# Nanobody mutations against a bacterial primosomal protein N domain

The target is a bacterial primosomal protein N C-terminal domain-containing protein.

Target sequence: MIHHLFRGPNPDKLKFVAETWARRVEAKLGGVVEVRGPVPSPIEKIKDEYRYQVWYFTNSVTKVIPELAKLRDEFTWPDGVTQVLDVDPVNLV

Starting nanobody, numbered sequentially along the chain: EVQLVESGGGLVQTGDSLRLSCAASGSHFRPIIMAWFRQAPGKQRELVARVLDDTFHDYADFAKVRFTISRDTAKQTVYLQMSSLRPEDTAVYYCAVIAGKDLYWGQGTQVTVSS

A model of the two together, with the target as the first chain:
């Protein structure tokens, strides 16, 4: 699975942007990826920023990652929204 | 710096149509996402429809058949065409816009649908 983190100081804007993005991914890639979220992170506010997460479930991570990256690069991200796509979320101990 | 003015609300009968308008004004205004929300008395504000980049339109389930969102980029205006109105559509309808750094809300326009 693939993890997508959204951060920003305005929680309503952050949620609205993350939801709009998730709907766009479903519209373009819904045949090959299952989109879950956006949901608030368990700790909603860290260092004066709020956080939302979106998860992408797929049988073929290597095929989906380029398509997600293309959509991300084409999307017009509002100011005050930082998004980080993590293609290897296995930073475990 | 951005001001949003909704218009087109009013009192109508079941089965009627209304067209809501939201005009955005402001220097160097470049909307990224434009949307309509509604809030009935005692309920939470809910999305009706949103539009991104003029080619992506997204609707709440209750709105998919009866409502159409559109925008006129030259006029910086977003529209909501509502048809086959029902009493449960009674609410204050709010325009919402993301432009630059901020999320902007209009003051709202009342739509009342009588039985």

All structures and mutation effects here come from computation, and none has been measured experimentally.

## 1. What does D102E do in CDR3?

D102E is predicted to be tolerated. The binder's Asp102 only grazes target Lys13, as does the longer glutamate, so the same charge sits in the same marginal role. The starting design remains the template, the best design so far.

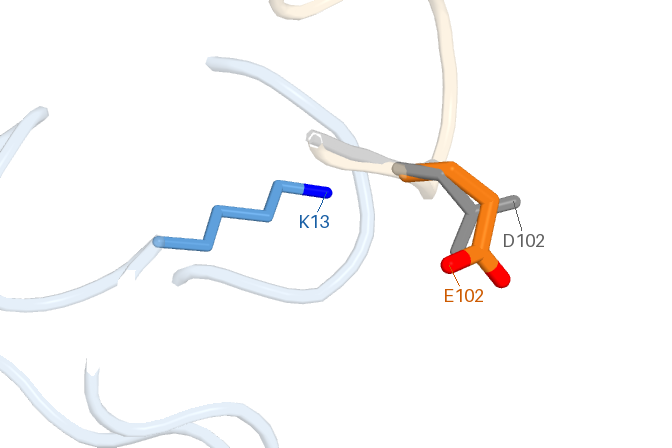
D102E beside target Lys13, with the old side chain in gray, the new one in orange and target residues in blue. Dashes in these pictures mark polar contacts in a single prediction; the description keeps to bonds found in a majority of the models.

## 2. How does R50Y fare in CDR2?

R50Y is predicted to bind far more weakly. The binder's Arg50 lies against target Phe16 and Thr20 and hydrogen-bonds to the latter. A rigid tyrosine probably cannot reproduce that fit, though the variant's pose is too uncertain to tell.

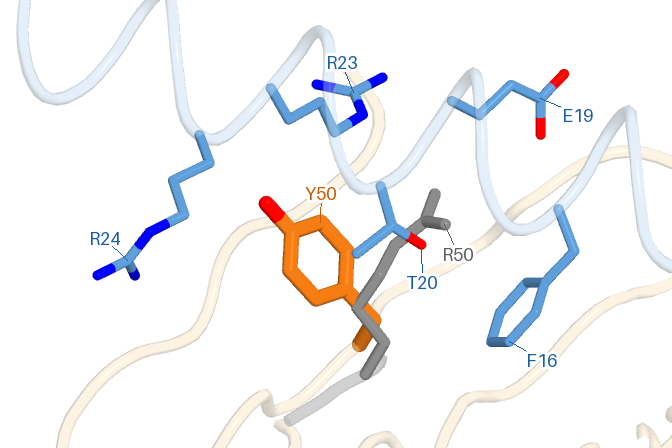
R50Y with target Phe16, Glu19, Thr20, Arg23 and Arg24.

## 3. What follows from I33H in CDR1?

I33H comes out behind in the prediction. The binder's Ile33 covers target Phe16 and Thr20, a surface that may suit a branched hydrocarbon better than a polar ring. No reliable pose is available to check this.

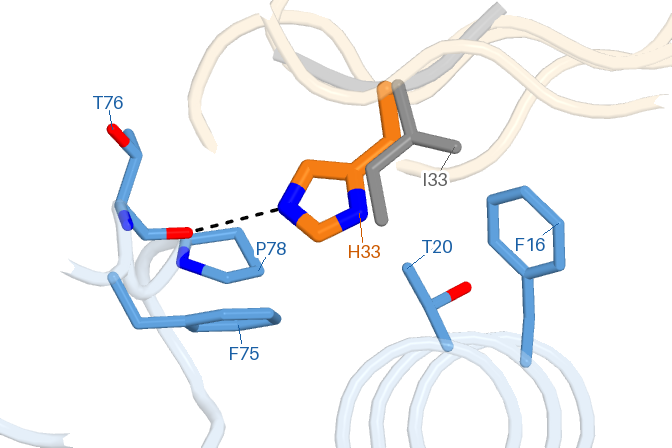
I33H with target Phe16, Thr20, Phe75, Thr76 and Pro78.

## 4. What happens with A35S, L52P and G100V?

Together, A35S, L52P and G100V are predicted to destabilize the complex. In the template, Ala35 touches target Phe16, Leu52 meets target Phe75, and the Gly100 backbone hydrogen-bonds to target Lys13 and Asp79. Added polarity or altered loop geometry could be responsible, but the pose is uncertain and no mutation can be singled out.

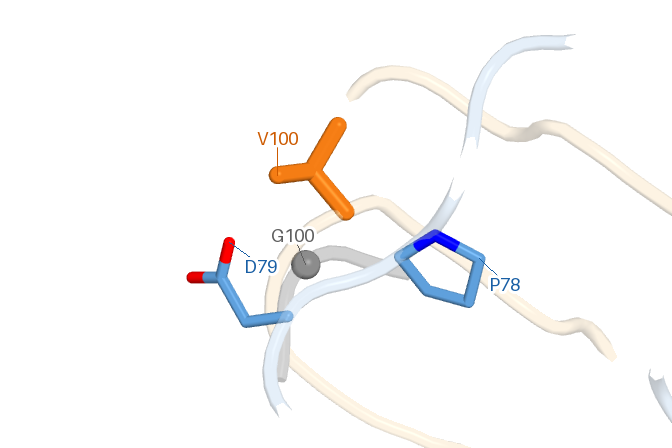
G100V with target Pro78 and Asp79.

## 5. How do I32V, I33P and F56T perform?

The predicted effect of I32V, I33P and F56T is negative. The binder's Val32 loses isoleucine's contacts with target Thr76 and Pro78, while its Thr56 keeps target Ala27 but gives up Arg23 and Arg24. Binder Pro33 adds contact with target Phe75, and binder Asp53 pairs with target Lys28, but these gains apparently fall short.

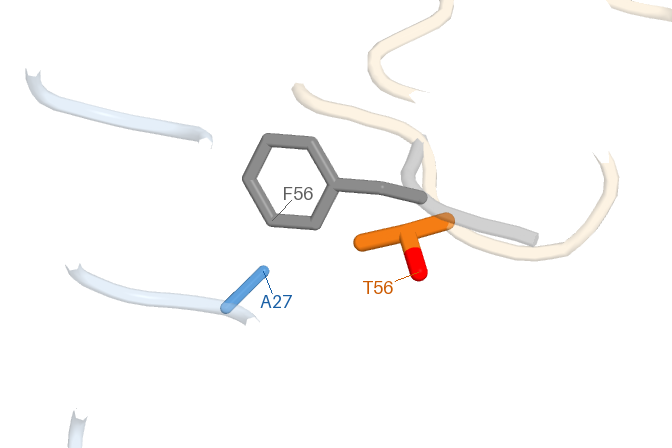
F56T beside target Ala27, with the old binder laid onto the new pose.

## 6. What is the effect of G100K?

G100K is predicted to bind far more tightly and becomes the template. The binder's Lys100 loses glycine's backbone bond to target Lys13 but keeps the one to Asp79. It also rests against Asp79, forms a salt bridge with it and hydrogen-bonds to the backbone of target Trp77. A long, positive side chain seems well matched to this loop's acidic group and exposed backbone. Nearby, binder Asp102 gains a salt bridge to target Lys13.

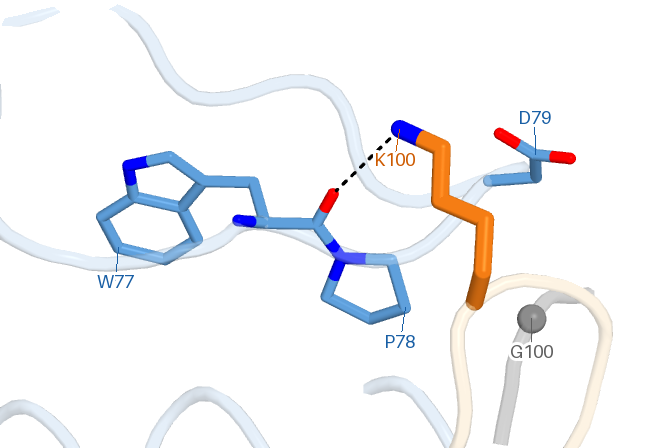
G100K with target Trp77, Pro78 and Asp79.

## 7. What does D58G do in CDR2?

D58G is predicted to be highly damaging. The binder's Asp58 lies against target Arg23 and forms a salt bridge with it, whereas glycine makes no lasting contact. That charge pair is probably a major anchor.

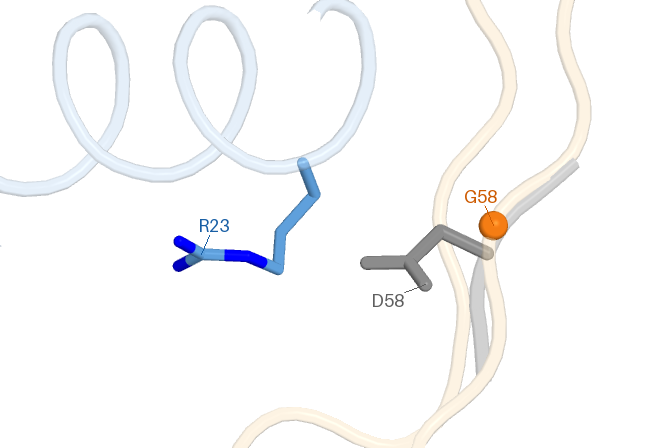
D58G beside target Arg23.

## 8. How does F56M compare?

F56M comes out behind in the prediction. The binder's methionine still meets target Arg23 and Arg24 but loses Ala27. A broad aromatic ring probably covers this stretch of helix better, and a new salt bridge from binder Arg50 to target Glu19 does not make up the difference.

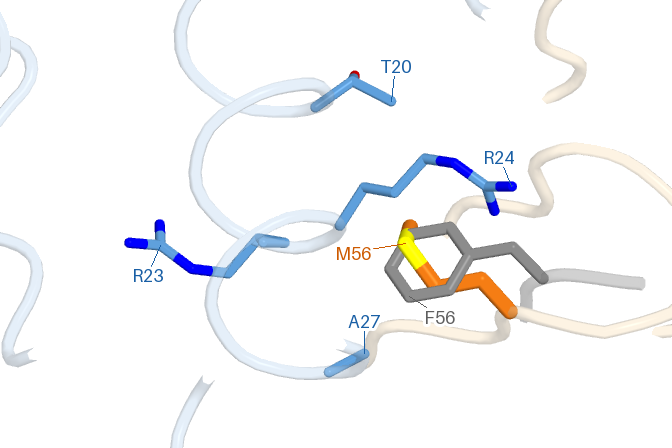
F56M with target Thr20, Arg23, Arg24 and Ala27.

## 9. What comes of I98L in CDR3?

I98L leaves predicted binding about the same and is not kept. Either isomer at binder position 98 contacts target Lys13, Phe16, Val17 and Pro78, suggesting that this largely hydrophobic patch accepts both shapes.

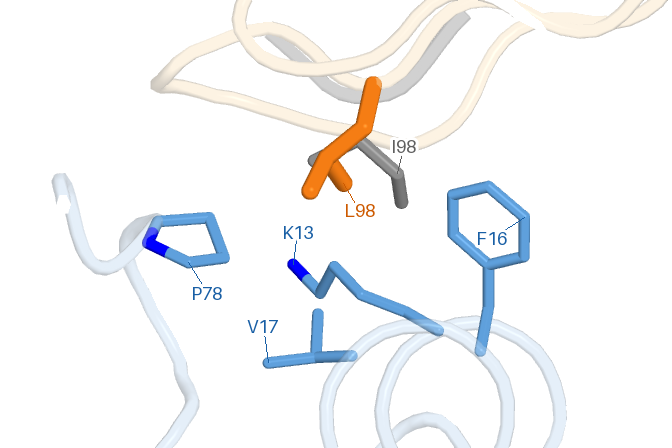
I98L with target Lys13, Phe16, Val17 and Pro78.

## 10. What happens with F29L, I98L and A99N?

F29L, I98L and A99N together are predicted to stabilize the complex, and all enter the template. The contacts do not explain why: binder position 29 stays off the target, 98 keeps its partners, and 99 still only brushes target Pro78. Since I98L alone was neutral, the gain presumably involves the other mutations or the combination.

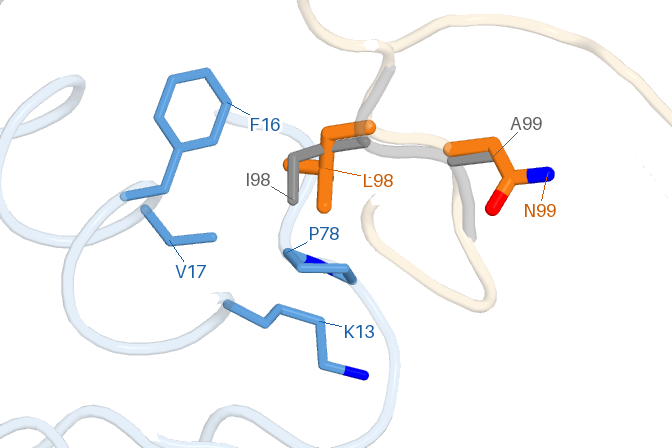
I98L and A99N with target Lys13, Phe16, Val17 and Pro78.

## 11. What does H57L do in CDR2?

H57L makes no appreciable difference to the prediction, so the template stands. Although its neighbours in the binder grip the target, position 57 makes no sustained contact as histidine or leucine.

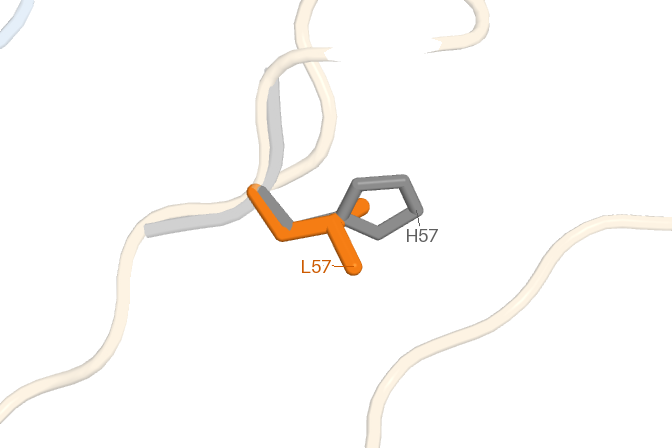
H57L, with no target residue close enough to be drawn.

## 12. How do R30P, T55G and D102G fare?

R30P, T55G and D102G are predicted to be tolerated, and the template is unchanged. Binder positions 30 and 55 stay clear of the target, and 102 is marginal before and after. The binder's Asp53 and Asp54 gain polar links to target Thr76 and Arg24, while its Phe56 loses target Arg23, changes that may offset each other.

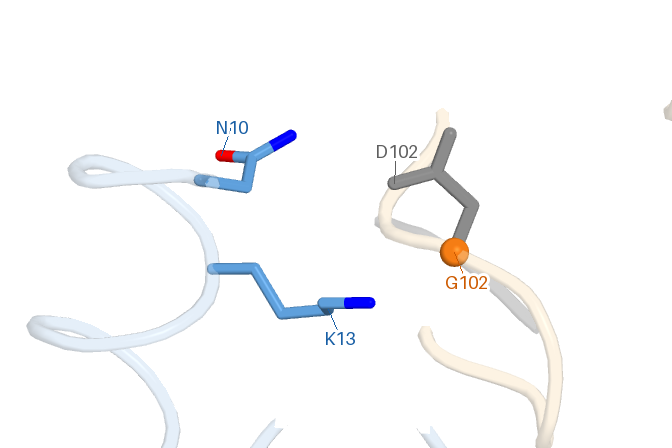
D102G with target Asn10 and Lys13.

## 13. What follows from D58T, N99I and D102E?

With D58T, N99I and D102E, the nanobody is predicted to bind much more weakly. Its Glu102 gains a hydrogen bond to target Asn10 and a salt bridge to Lys13, and its Ile99 remains peripheral. However, uncharged Thr58 only skims target Arg23. That lost salt bridge is the likeliest cause, given trial 7.

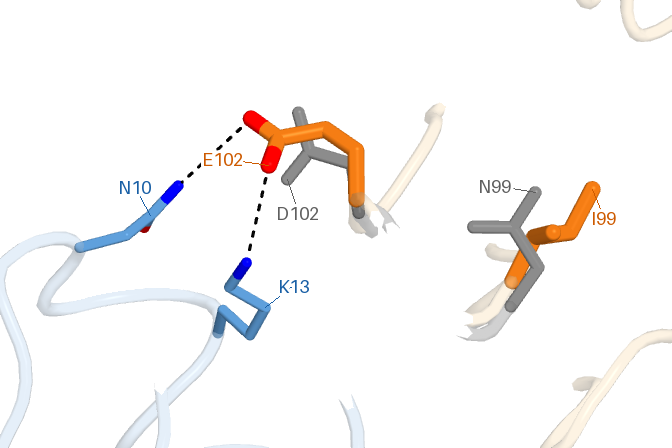
D102E and N99I with target Asn10 and Lys13.

## 14. How do L52M, F56S and D58G perform?

L52M, F56S and D58G come out far behind in the prediction. The binder's Met52 preserves contact with target Phe75, but its Ser56 scarcely reaches the target helix and its Gly58 abandons target Arg23. Binder Arg50 also loses its hydrogen bond to target Thr20. D58G alone was very costly in trial 7, so it could account for much of this.

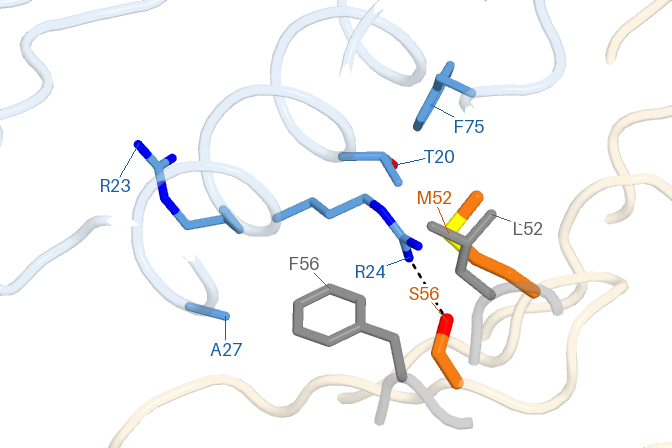
F56S and L52M with target Thr20, Arg23, Arg24, Ala27 and Phe75.

## 15. What does R30P do alone?

The predicted effect of R30P is neutral, and it is not adopted. Neither residue at this CDR1 position engages the target. A salt bridge from binder Asp102 to target Lys13 returns without evident benefit.

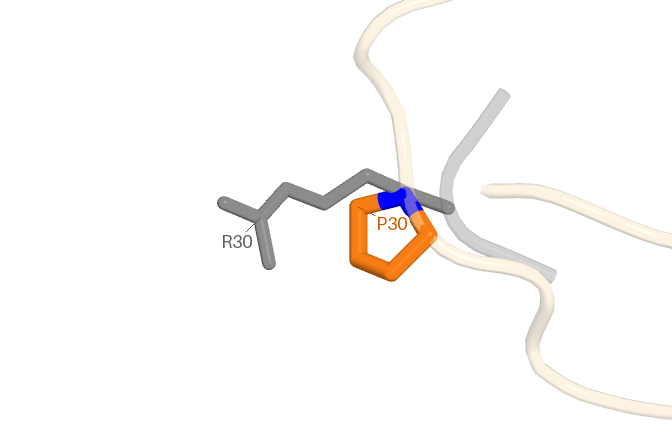
R30P, with no target residue close enough to be drawn.

## 16. What happens with R50S, K100F and L103G?

R50S, K100F and L103G are predicted to destabilize the complex severely. They remove the side chains that bond to target Thr20, pair with target Asp79, and cover target Lys13 and Phe16, respectively. Any of these losses could matter, and the variant has no dependable pose.

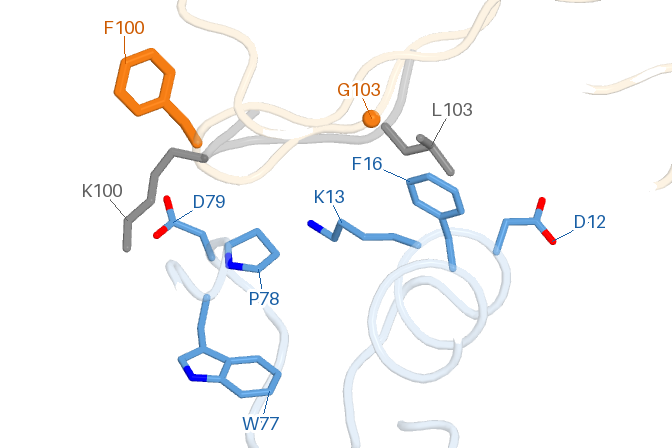
K100F and L103G with target Asp12, Lys13, Phe16, Trp77, Pro78 and Asp79, the variant laid onto the earlier design's pose.

## 17. What comes of H28D in CDR1?

H28D is predicted to bind about as tightly as the template, which stays. Binder position 28 has no persistent target contact either way, so the new charge apparently finds no partner.

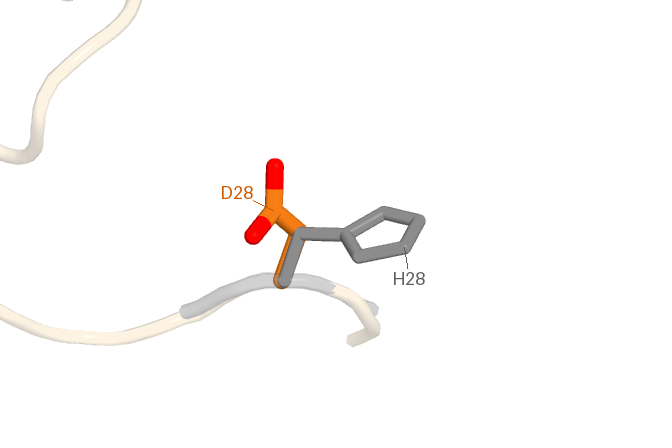
H28D, with no target residue close enough to be drawn.

## 18. What does T55G do alone?

T55G is predicted to be tolerated and is not retained. Binder position 55 remains off the target, yet the neighbouring contacts shift as in trial 12. Glycine probably lets CDR2 settle differently, without net gain.

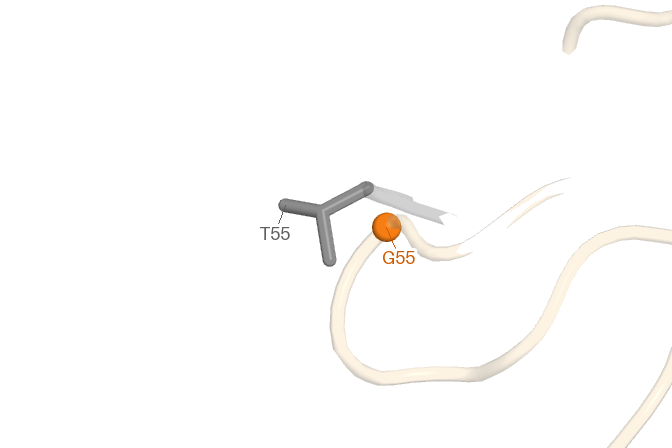
T55G, with no target residue close enough to be drawn.

## 19. How do I32L, I33T and L98V fare?

The predicted effect of I32L, I33T and L98V is strongly negative. The binder's Leu32 loses target Pro78, its Thr33 loses target Thr20, and its Val98 loses target Lys13 and Val17. New salt bridges elsewhere do not compensate, suggesting that close hydrophobic fit matters more here, though each mutation's share is unknown.

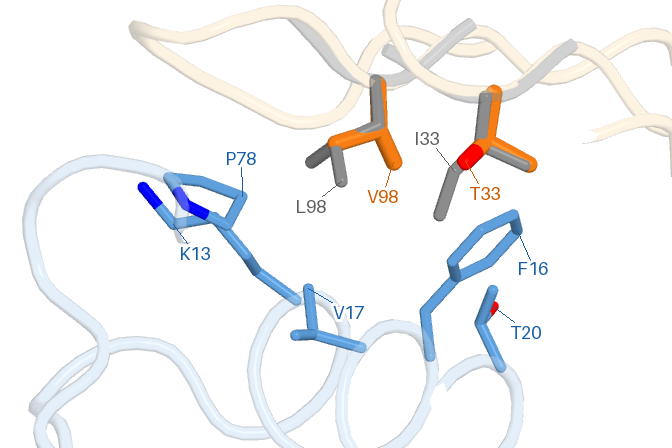
L98V and I33T with target Lys13, Phe16, Val17, Thr20 and Pro78.

## Which design ranks highest, and what does this target want?

The template from trial 10, carrying F29L, I98L, A99N and G100K, ranks highest. It is predicted to bind far more tightly than the start, with a confidently modelled interface.

Final sequence: EVQLVESGGGLVQTGDSLRLSCAASGSHLRPIIMAWFRQAPGKQRELVARVLDDTFHDYADFAKVRFTISRDTAKQTVYLQMSSLRPEDTAVYYCAVLNKKDLYWGQGTQVTVSS

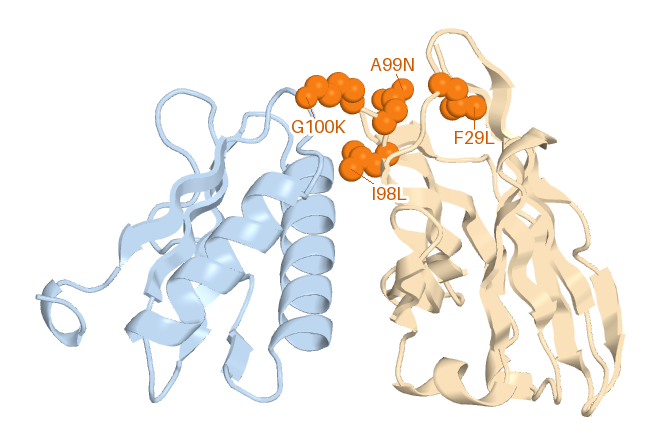
The final complex, with the target in pale blue, the binder in pale orange and side chains that differ from the start as orange spheres.

The predictions favor a hydrophobic centre flanked by matched charges. The binder's Ile33, Ala35, Phe37, Leu103 and a leucine or isoleucine at 98 surround target Phe16, while its Ile32 and Leu52 meet the target loop from Phe75 to Pro78. The preferred polar anchors are binder Lys100 for target Trp77 and Asp79, Asp58 for target Arg23, and Arg50 for target Thr20. Binder position 56 does best with an aromatic ring spanning target Arg23, Arg24 and Ala27.

Binder positions 28, 30, 55, 57 and 102 accept the substitutions tried, and extra salt bridges from 102 bring no reliable gain. The predictions argue against removing the acid at 58, replacing Arg50 with tyrosine, or making the central hydrophobic side chains smaller or more polar.